The target is an antibiotic biosynthesis monooxygenase from Pseudomonas.

Target sequence: MNEVSPHAAASFTLLIAIESHPACRAELARHLGEYLERIRQHFGESQGCLGAELKLEPARLVGRLDWRRKEDWEMAWDCRHSGAELLGDSLMRLGARSIRFDSTASAA

Starting binder sequence: MRRRRRRTARATITIVRTPGYLAVYIPYSTSDGDHRSSELVVVGEAELSDGDDDRIARLVRRAMRLYRRLLRRLFRR

Here is the predicted structure of the unmutated complex.
């Protein structure tokens, strides 16, 4: 199976990478997964969210959101139901030692 | 000069917490083909004591708002 990198139509990709003590990993994965599912449910393809996935790597958890346009992600962020502004705090309270939100944007 | 080059930008907010210490910083960079620029924004560093959860929450939420504003400005000039 071919690896599907950033969605070909996406011009904005957000990675959320979390490192934690192994004992905190399961609860962090559940919380991040629930966040990603809320995004998929509220901001489907018609609102520009082209993908929302959680990957469990040996040393970290990685959530990935692919957006058709940066502006679609901006609209989703501004919707308080997404909870993006609060996500960092909640992950820290659940035991995350390191949280990175890594955004890549492109425009022609 | 090629005017149709794809512009790219990358911005990362990093929040690190260890016992007694919190750091939040935002490295970001942009490229329009021939030009690259890089900046680092240090949002805050703090020594922490037990019971500082509210202070940590405020710093992290402020940092996320700053990160959002930075991302909003990309490609808007």
């Amino acid at each position: 199976m071919n690896e599907v990198s950033p969605h070909a139509a996406a011009s904005f990709t957000l990675l959320i990478a979390i490192e934690s003590h192994p004992a905190c990993r399961a609860e962090l994965a559940r919380h991040l997964g629930e966040y990603l599912e809320r995004i998929r449910q509220h901001f489907g393809e018609s609102q520009g969210c082209l993908g929302a996935e959680l990957k469990l790597e040996p040393a970290r958890l990685v959530g990935r959101l692919d957006w058709r346009r940066k502006e679609d992600w901006e609209m989703a962020w501004d919707c308080r139901h997404s909870g993006a502004e609060l996500l960092g705090d909640s992950l820290m309270r659940l035991g995350a030692r390191s949280i990175r939100f890594d955004s890549t944007a492109s425009a022609a | 000069m090629r005017r149709r080059r794809r512009r790219t930008a990358r911005a990362t907010i990093t929040i690190v917490r260890t016992p007694g210490y919190l750091a939040v910083y935002i490295p970001y960079s942009t490229s329009d083909g021939d030009h690259r620029s890089s900046e680092l924004v240090v949002v805050g560093e703090a020594e922490l004591s037990d019971g500082d959860d509210d202070r940590i929450a405020r710093l992290v939420r402020r940092a996320m708002r700053l990160y959002r504003r930075l991302l909003r400005r990309l490609f808007r000039r």

All structures and binding outcomes here are computer predictions, not laboratory measurements.

The first candidate is A11V/L71I/R77L. In the binder, A11 pairs backbones with target S103, L71 rests against target W73 and S103, and R77 has no lasting contact. The combination is predicted to boost binding and becomes the parent sequence. V11 keeps the pairing, L77 stays free, and I71 now fits against target F12, K70 and W73. Binder I15 also gains target I99, while binder Y67 trades hydrogen bonds to the target backbone for packing. Closer nonpolar contact probably helps, though no single substitution can take the credit.

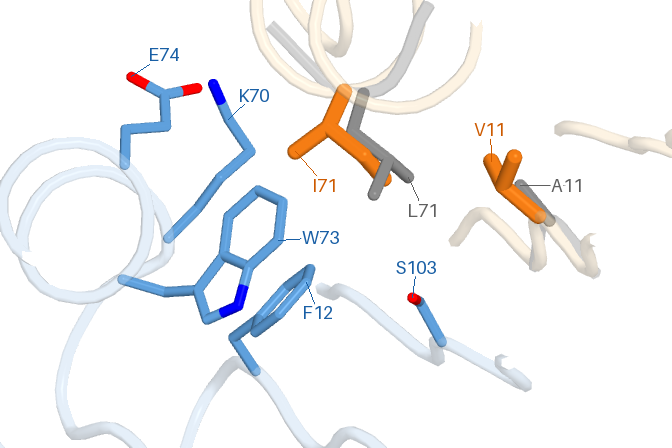
L71I and A11V near target F12, K70, W73 and S103, with old side chains gray, new ones orange and target residues blue. The close-ups each come from a single predicted structure, whose polar contacts are dashed; only those that persist from model to model count as bonds in the text.

Next comes T12E/T14N/I56L. Binder T12 lies against target R100 and hydrogen-bonds to target D102, T14 grazes target I99 and R100, and I56 has no regular partner. Predicted binding is essentially unchanged, so the parent sequence stays. The binder's strand slides along the target, with R7 pairing with target A105 instead of A107. E12 hydrogen-bonds to target S98 and L56 reaches target M92, perhaps offsetting the lost pairings.

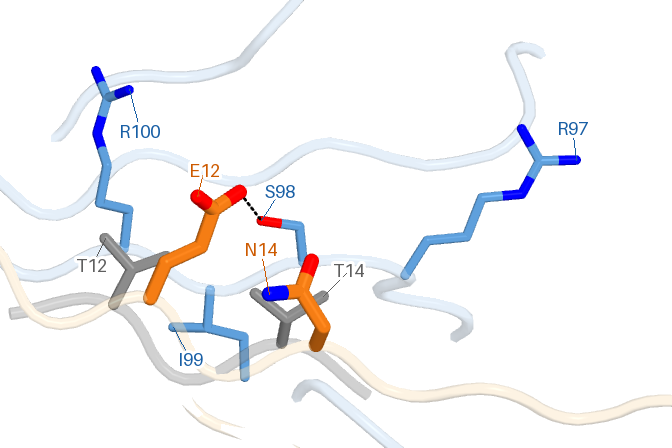
T12E and T14N near target R97, S98, I99 and R100, with the old binder laid onto the new pose.

In R5T/M64K/R72E, the helix residue M64 sits against target W77 and F101, while R5 and R72 only skim the target. This candidate is expected to be a weaker binder and is dropped. K64 hydrogen-bonds to the backbone of target A84 and E85 but leaves F101. A charged amine is probably a poor substitute for methionine between aromatic rings.

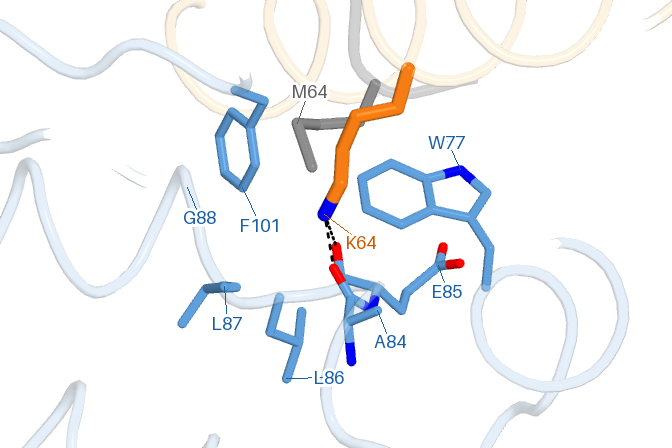
M64K among target W77, A84, E85 and F101.

R5K/T14R/F75Y changes two lightly engaged residues along with F75, a loop residue that covers target A105, S106 and A107. The predicted effect is strongly negative. Y75 moves toward target F12 and K70, giving up S106 and A107, and R14 brings its positive charge close to target R100. Both the displaced ring and the repulsion may contribute.

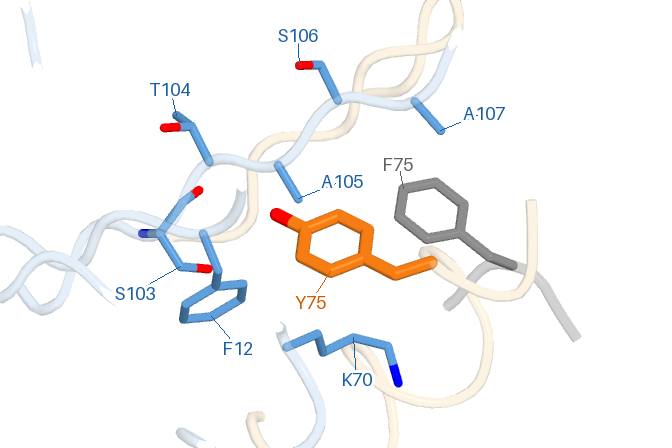
F75Y near target F12, K70, A105, S106 and A107.

The following candidate, I13M/F75E, replaces the same phenylalanine together with I13, which meets target F101 through both backbone and side chain. It is predicted to diminish binding. M13 preserves both interactions, but E75 finds no stable partner, and binder I15 and Y67 lose some packing. The likeliest cost is uncovering target A105 to A107, a stretch of small residues that a flat ring covers well.

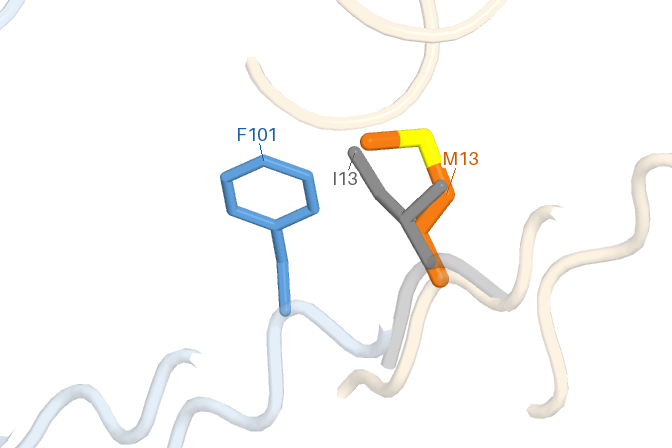
I13M beside target F101.

With R5P/V16E/F75D, the ring over target A105 to A107 is again exchanged, along with R5 at the fringe and V16, which brushes target R97 and S98. Binding is predicted to weaken sharply. D75 forms a salt bridge with target K70 but also sits near the acidic target residues E71 and E74. A salt bridge among like charges seems poor payment for the lost packing.

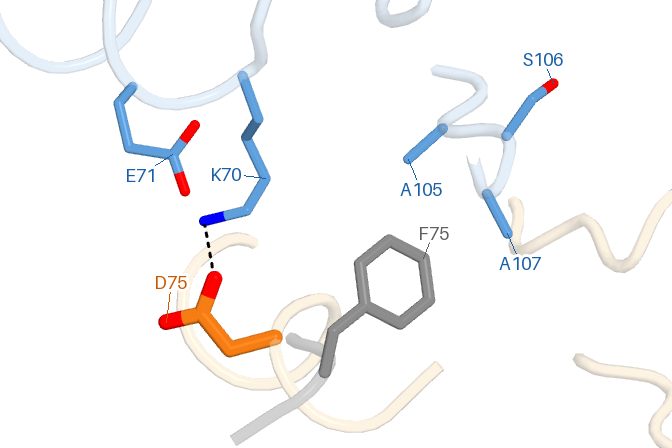
F75D near target K70, E71 and A105 to A107.

A57V/I71H alters the binder's helix. A57 is just within reach of target D89 and R93, and I71 nestles against target F12, K70 and W73. The pair is predicted to be harmful. V57 presses on target D89, while H71 keeps the aromatic neighbors and hydrogen-bonds to target S103, but no longer packs against K70. Polarity and shape may be mismatched here, with an imidazole on a greasy patch and a valine against an acid.

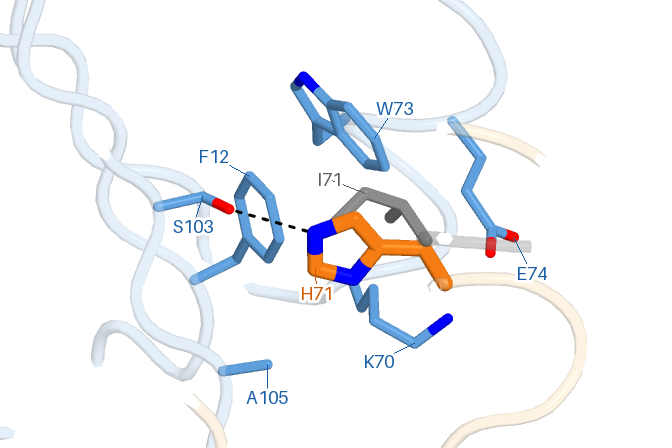
I71H among target F12, K70, W73 and S103.

I71L/F75I keeps both side chains nonpolar, restoring the original leucine beside target F12, K70 and W73 and replacing the ring on target A105 to A107. A weaker binder is expected. L71 loses its packing and backbone hydrogen bond with target K70, and I75 reaches target K70 and A105 but not S106 or A107. Shape apparently matters as well as hydrophobicity.

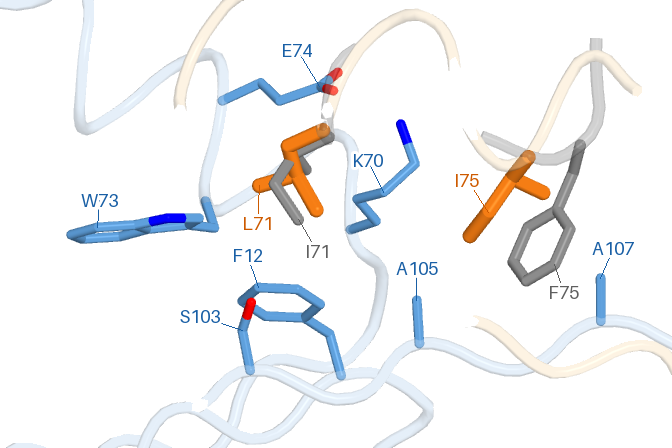
I71L and F75I near target F12, K70, W73, A105 and A107.

Y67E/R68K acts on two neighbors in the helix. Y67 contacts target W73 and W77 and hydrogen-bonds to target S103. R68 lies along target W73, E74 and W77 and forms a salt bridge with target D78. The predicted result is a large loss of binding. The hydrogen bond and salt bridge both survive, but E67 loses the tryptophans and K68 packs only against W77. This suggests that covering the rings matters more than those polar links.

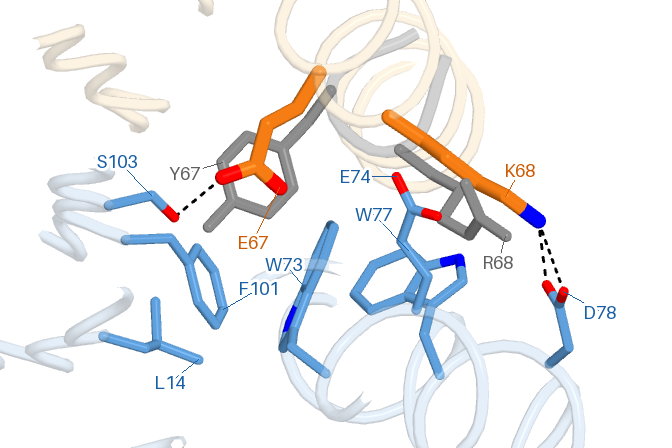
Y67E and R68K near target W73, W77, D78 and S103.

In R17A/L74F/F75M, binder R17 pairs backbones with target R97 and leans on target M92, L74 touches target K70, and F75 covers target A105 to A107. This set is predicted to be very harmful. A17 keeps the pairing but cannot reach M92, F74 lets go of the target, and M75 shifts toward target F12, K70 and S103 to A105. Binder Y67 also loses packing, so the damage is probably shared among several sites.

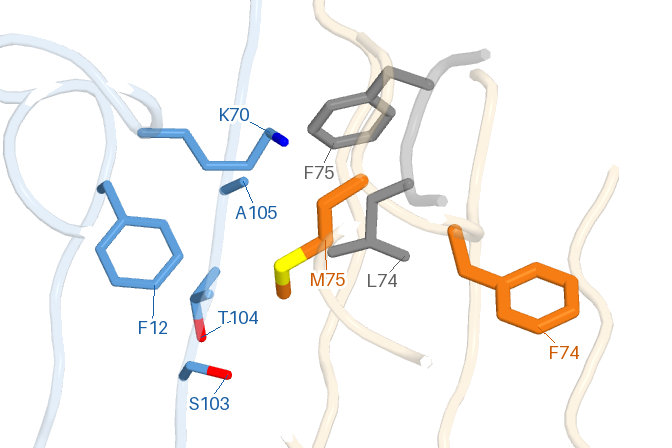
F75M and L74F near target F12, K70 and S103 to A105, with the old binder laid onto the new pose.

I13V/L22K shortens the side chain resting on target F101 and replaces a leucine that grazes target M92. The predicted effect is negative. V13 retains its backbone pairing but no longer packs against the ring, K22 has no persistent contact, and binder I15 loses its packing with target I99. Valine appears too short to fill this space.

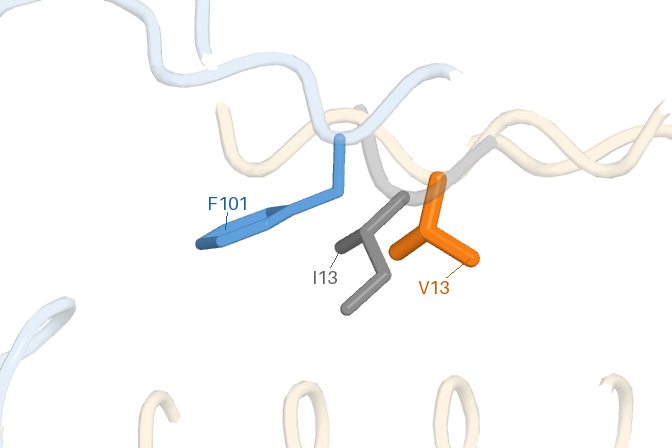
I13V beside target F101.

Next is R10Q/T12I/R72Q. Binder R10 forms a salt bridge with target D102 while sitting near the like-charged target R100, T12 lies across both, and R72 makes only glancing contact. These substitutions are predicted to be harmless but bring no gain, and are not kept. Q10 hydrogen-bonds to D102, and I12 preserves the packing. Giving up an attraction and a repulsion together may roughly balance.

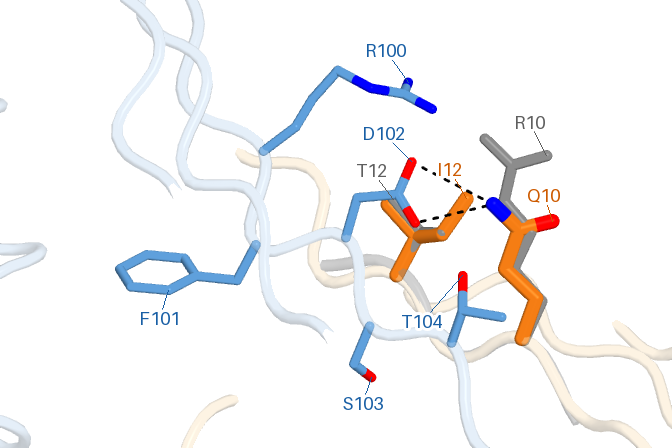
T12I and R10Q near target R100 and D102.

T12R/I13W/R72Q again changes the peripheral R72 and the threonine over target R100 and D102, this time with the isoleucine on target F101. It is expected to be a much weaker binder. R12 gains a salt bridge with D102 but approaches the positive R100, and W13 still contacts F101. The contacts alone do not explain so large a loss, though tryptophan may be too bulky between the binder's strand and helix.

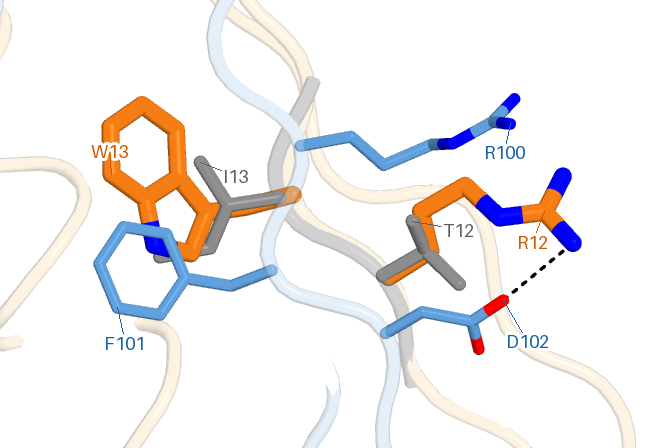
T12R and I13W near target R100, F101 and D102.

A9T/I13D/L74K replaces A9, whose backbone pairs with target A105, I13 on target F101, and L74 on target K70. Binding is predicted to diminish greatly. The modelled complex is too uncertain for its contacts to be read. One plausible cause is aspartate, which favors strands poorly and would place a charge against a hydrophobic ring.

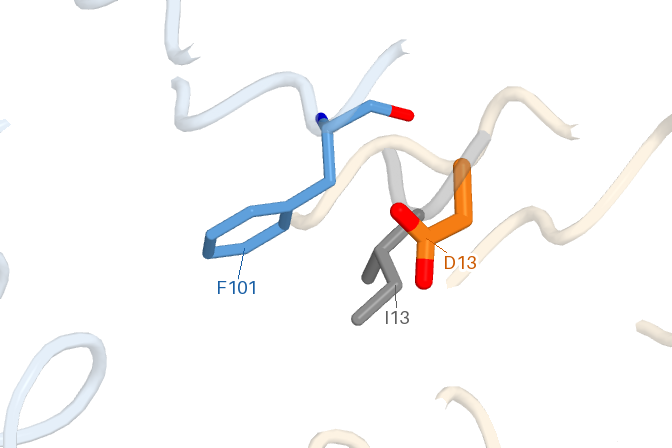
I13D with target F101.

R7N/D54E involves the edges of the interface, where binder R7 pairs backbones with target A107 and D54 only brushes target R93. The change is predicted to weaken binding. N7 keeps the pairing and E54 has no regular contact. These small differences do not explain the result.

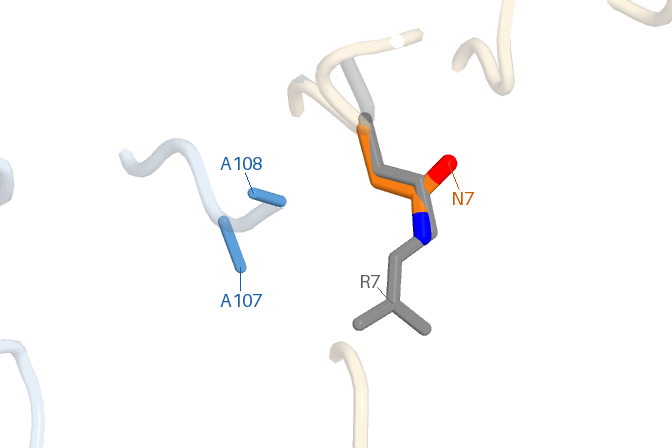
R7N beside target A107 and A108.

R10E/I71P/R72N changes the arginine bridging to target D102, the isoleucine on target F12, K70 and W73, and the lightly engaged R72. The predicted effect is heavily negative. E10 loses the salt bridge and P71 leaves both aromatic rings, although N72 hydrogen-bonds to target K70 and E74. Proline lacks a backbone NH and may distort the helix end, which would fit binder Y67 and F75 also losing packing.

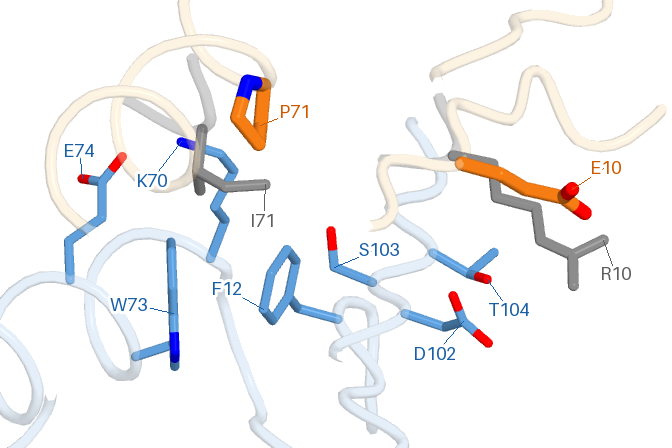
I71P and R10E near target F12, K70, W73 and D102.

In T14S/I15L/R68Q, T14 is a marginal contact, I15 rests on target M92 and I99, and R68 spans target W73, E74 and W77 with a salt bridge to target D78. The candidate is predicted to diminish binding. L15 loses M92, and Q68 hydrogen-bonds to W77 and D78 but gives up the salt bridge and its packing on W73 and E74. Arginine's length and charge probably suit this aromatic and acidic surface better.

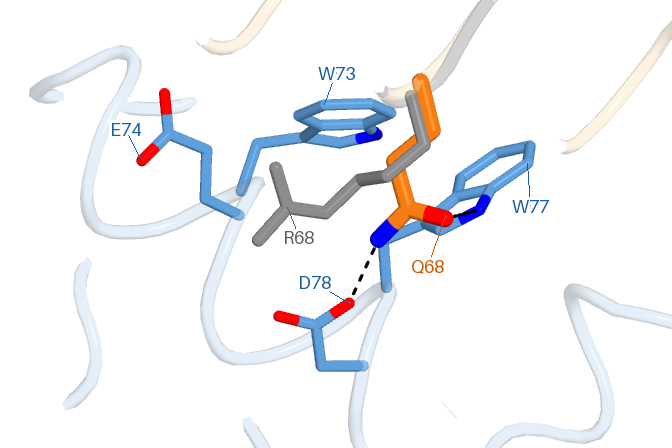
R68Q near target W73, E74, W77 and D78.

I13L/Y67F replaces the isoleucine on target F101 and the tyrosine that contacts target W73 and W77 and hydrogen-bonds to target S103. The pair is predicted to strengthen binding and becomes the new parent sequence. L13 keeps its backbone pairing and its contact with F101. F67 gives up the hydrogen bond but now packs against target L14 and F101 as well as both tryptophans. Removing the hydroxyl probably lets the ring settle into this hydrophobic pocket, though L13 may also contribute.

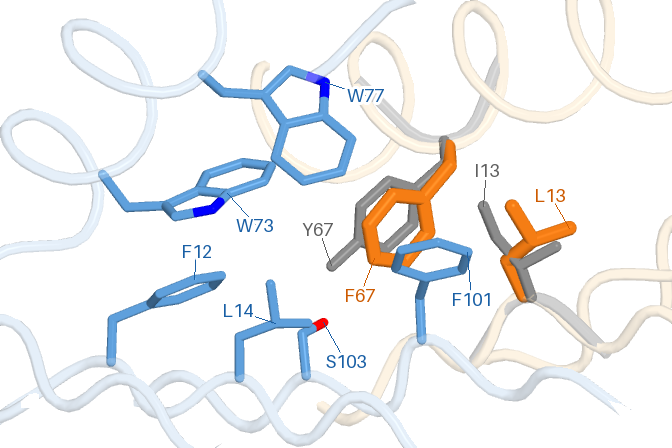
Y67F and I13L among target L14, W73, W77, F101 and S103.

R6P/V16E/F75D is made on this updated parent sequence, where R6 hydrogen-bonds to target S106, V16 skims target R97 and S98, and F75 covers target A105 to A107. It is predicted to be harmful and is discarded. P6 loses the hydrogen bond, and D75 again bridges to target K70 close to target E71 and E74. As before, the salt bridge seems unable to replace the ring.

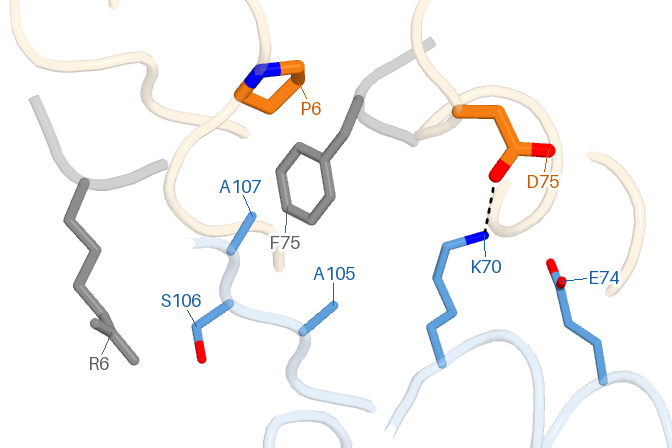
F75D and R6P near target K70, E74 and A105 to A107.

The best design carries A11V/I13L/Y67F/L71I/R77L. It has a confidently modelled interface and is predicted to bind far more strongly than the starting binder.

Final binder sequence: MRRRRRRTARVTLTIVRTPGYLAVYIPYSTSDGDHRSSELVVVGEAELSDGDDDRIARLVRRAMRLFRRLIRRLFRL

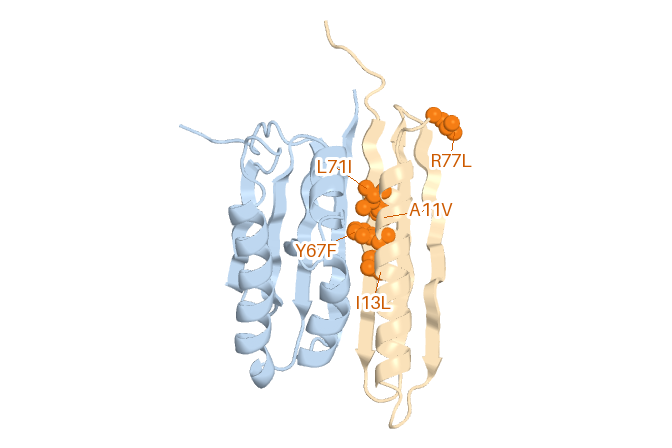
The final complex, with the target pale blue, the binder pale orange and side chains that differ from the start as orange spheres.

For this target, the predictions favor a binder strand whose odd-numbered residues from 7 to 17 pair backbones with the target strand from A107 back to R97. Along it, they favor a medium-sized aliphatic residue such as leucine at binder position 13 against target F101, and isoleucine at 15 against target M92 and I99. Binder positions 10 and 12, over target R100 and D102, appear more forgiving.

On the binder's helix, the predictions favor covering the target's aromatic rings: methionine at 64 on W77 and F101, phenylalanine at 67 among L14, W73, W77 and F101, and isoleucine at 71 on F12 and W73. Arginine at 68 adds packing and salt bridges to target E74 and D78. In the following loop, they favor phenylalanine at 75 over target A105 to A107, since every candidate replacing it is predicted to bind more weakly.

Because substitutions were always made in groups, these preferences are inferences. The predictions argue against charges at binder positions 13, 64, 67 and 75, very small or very bulky residues at 13, histidine or proline at 71, and, in general, trading snug nonpolar packing for a hydrogen bond or salt bridge.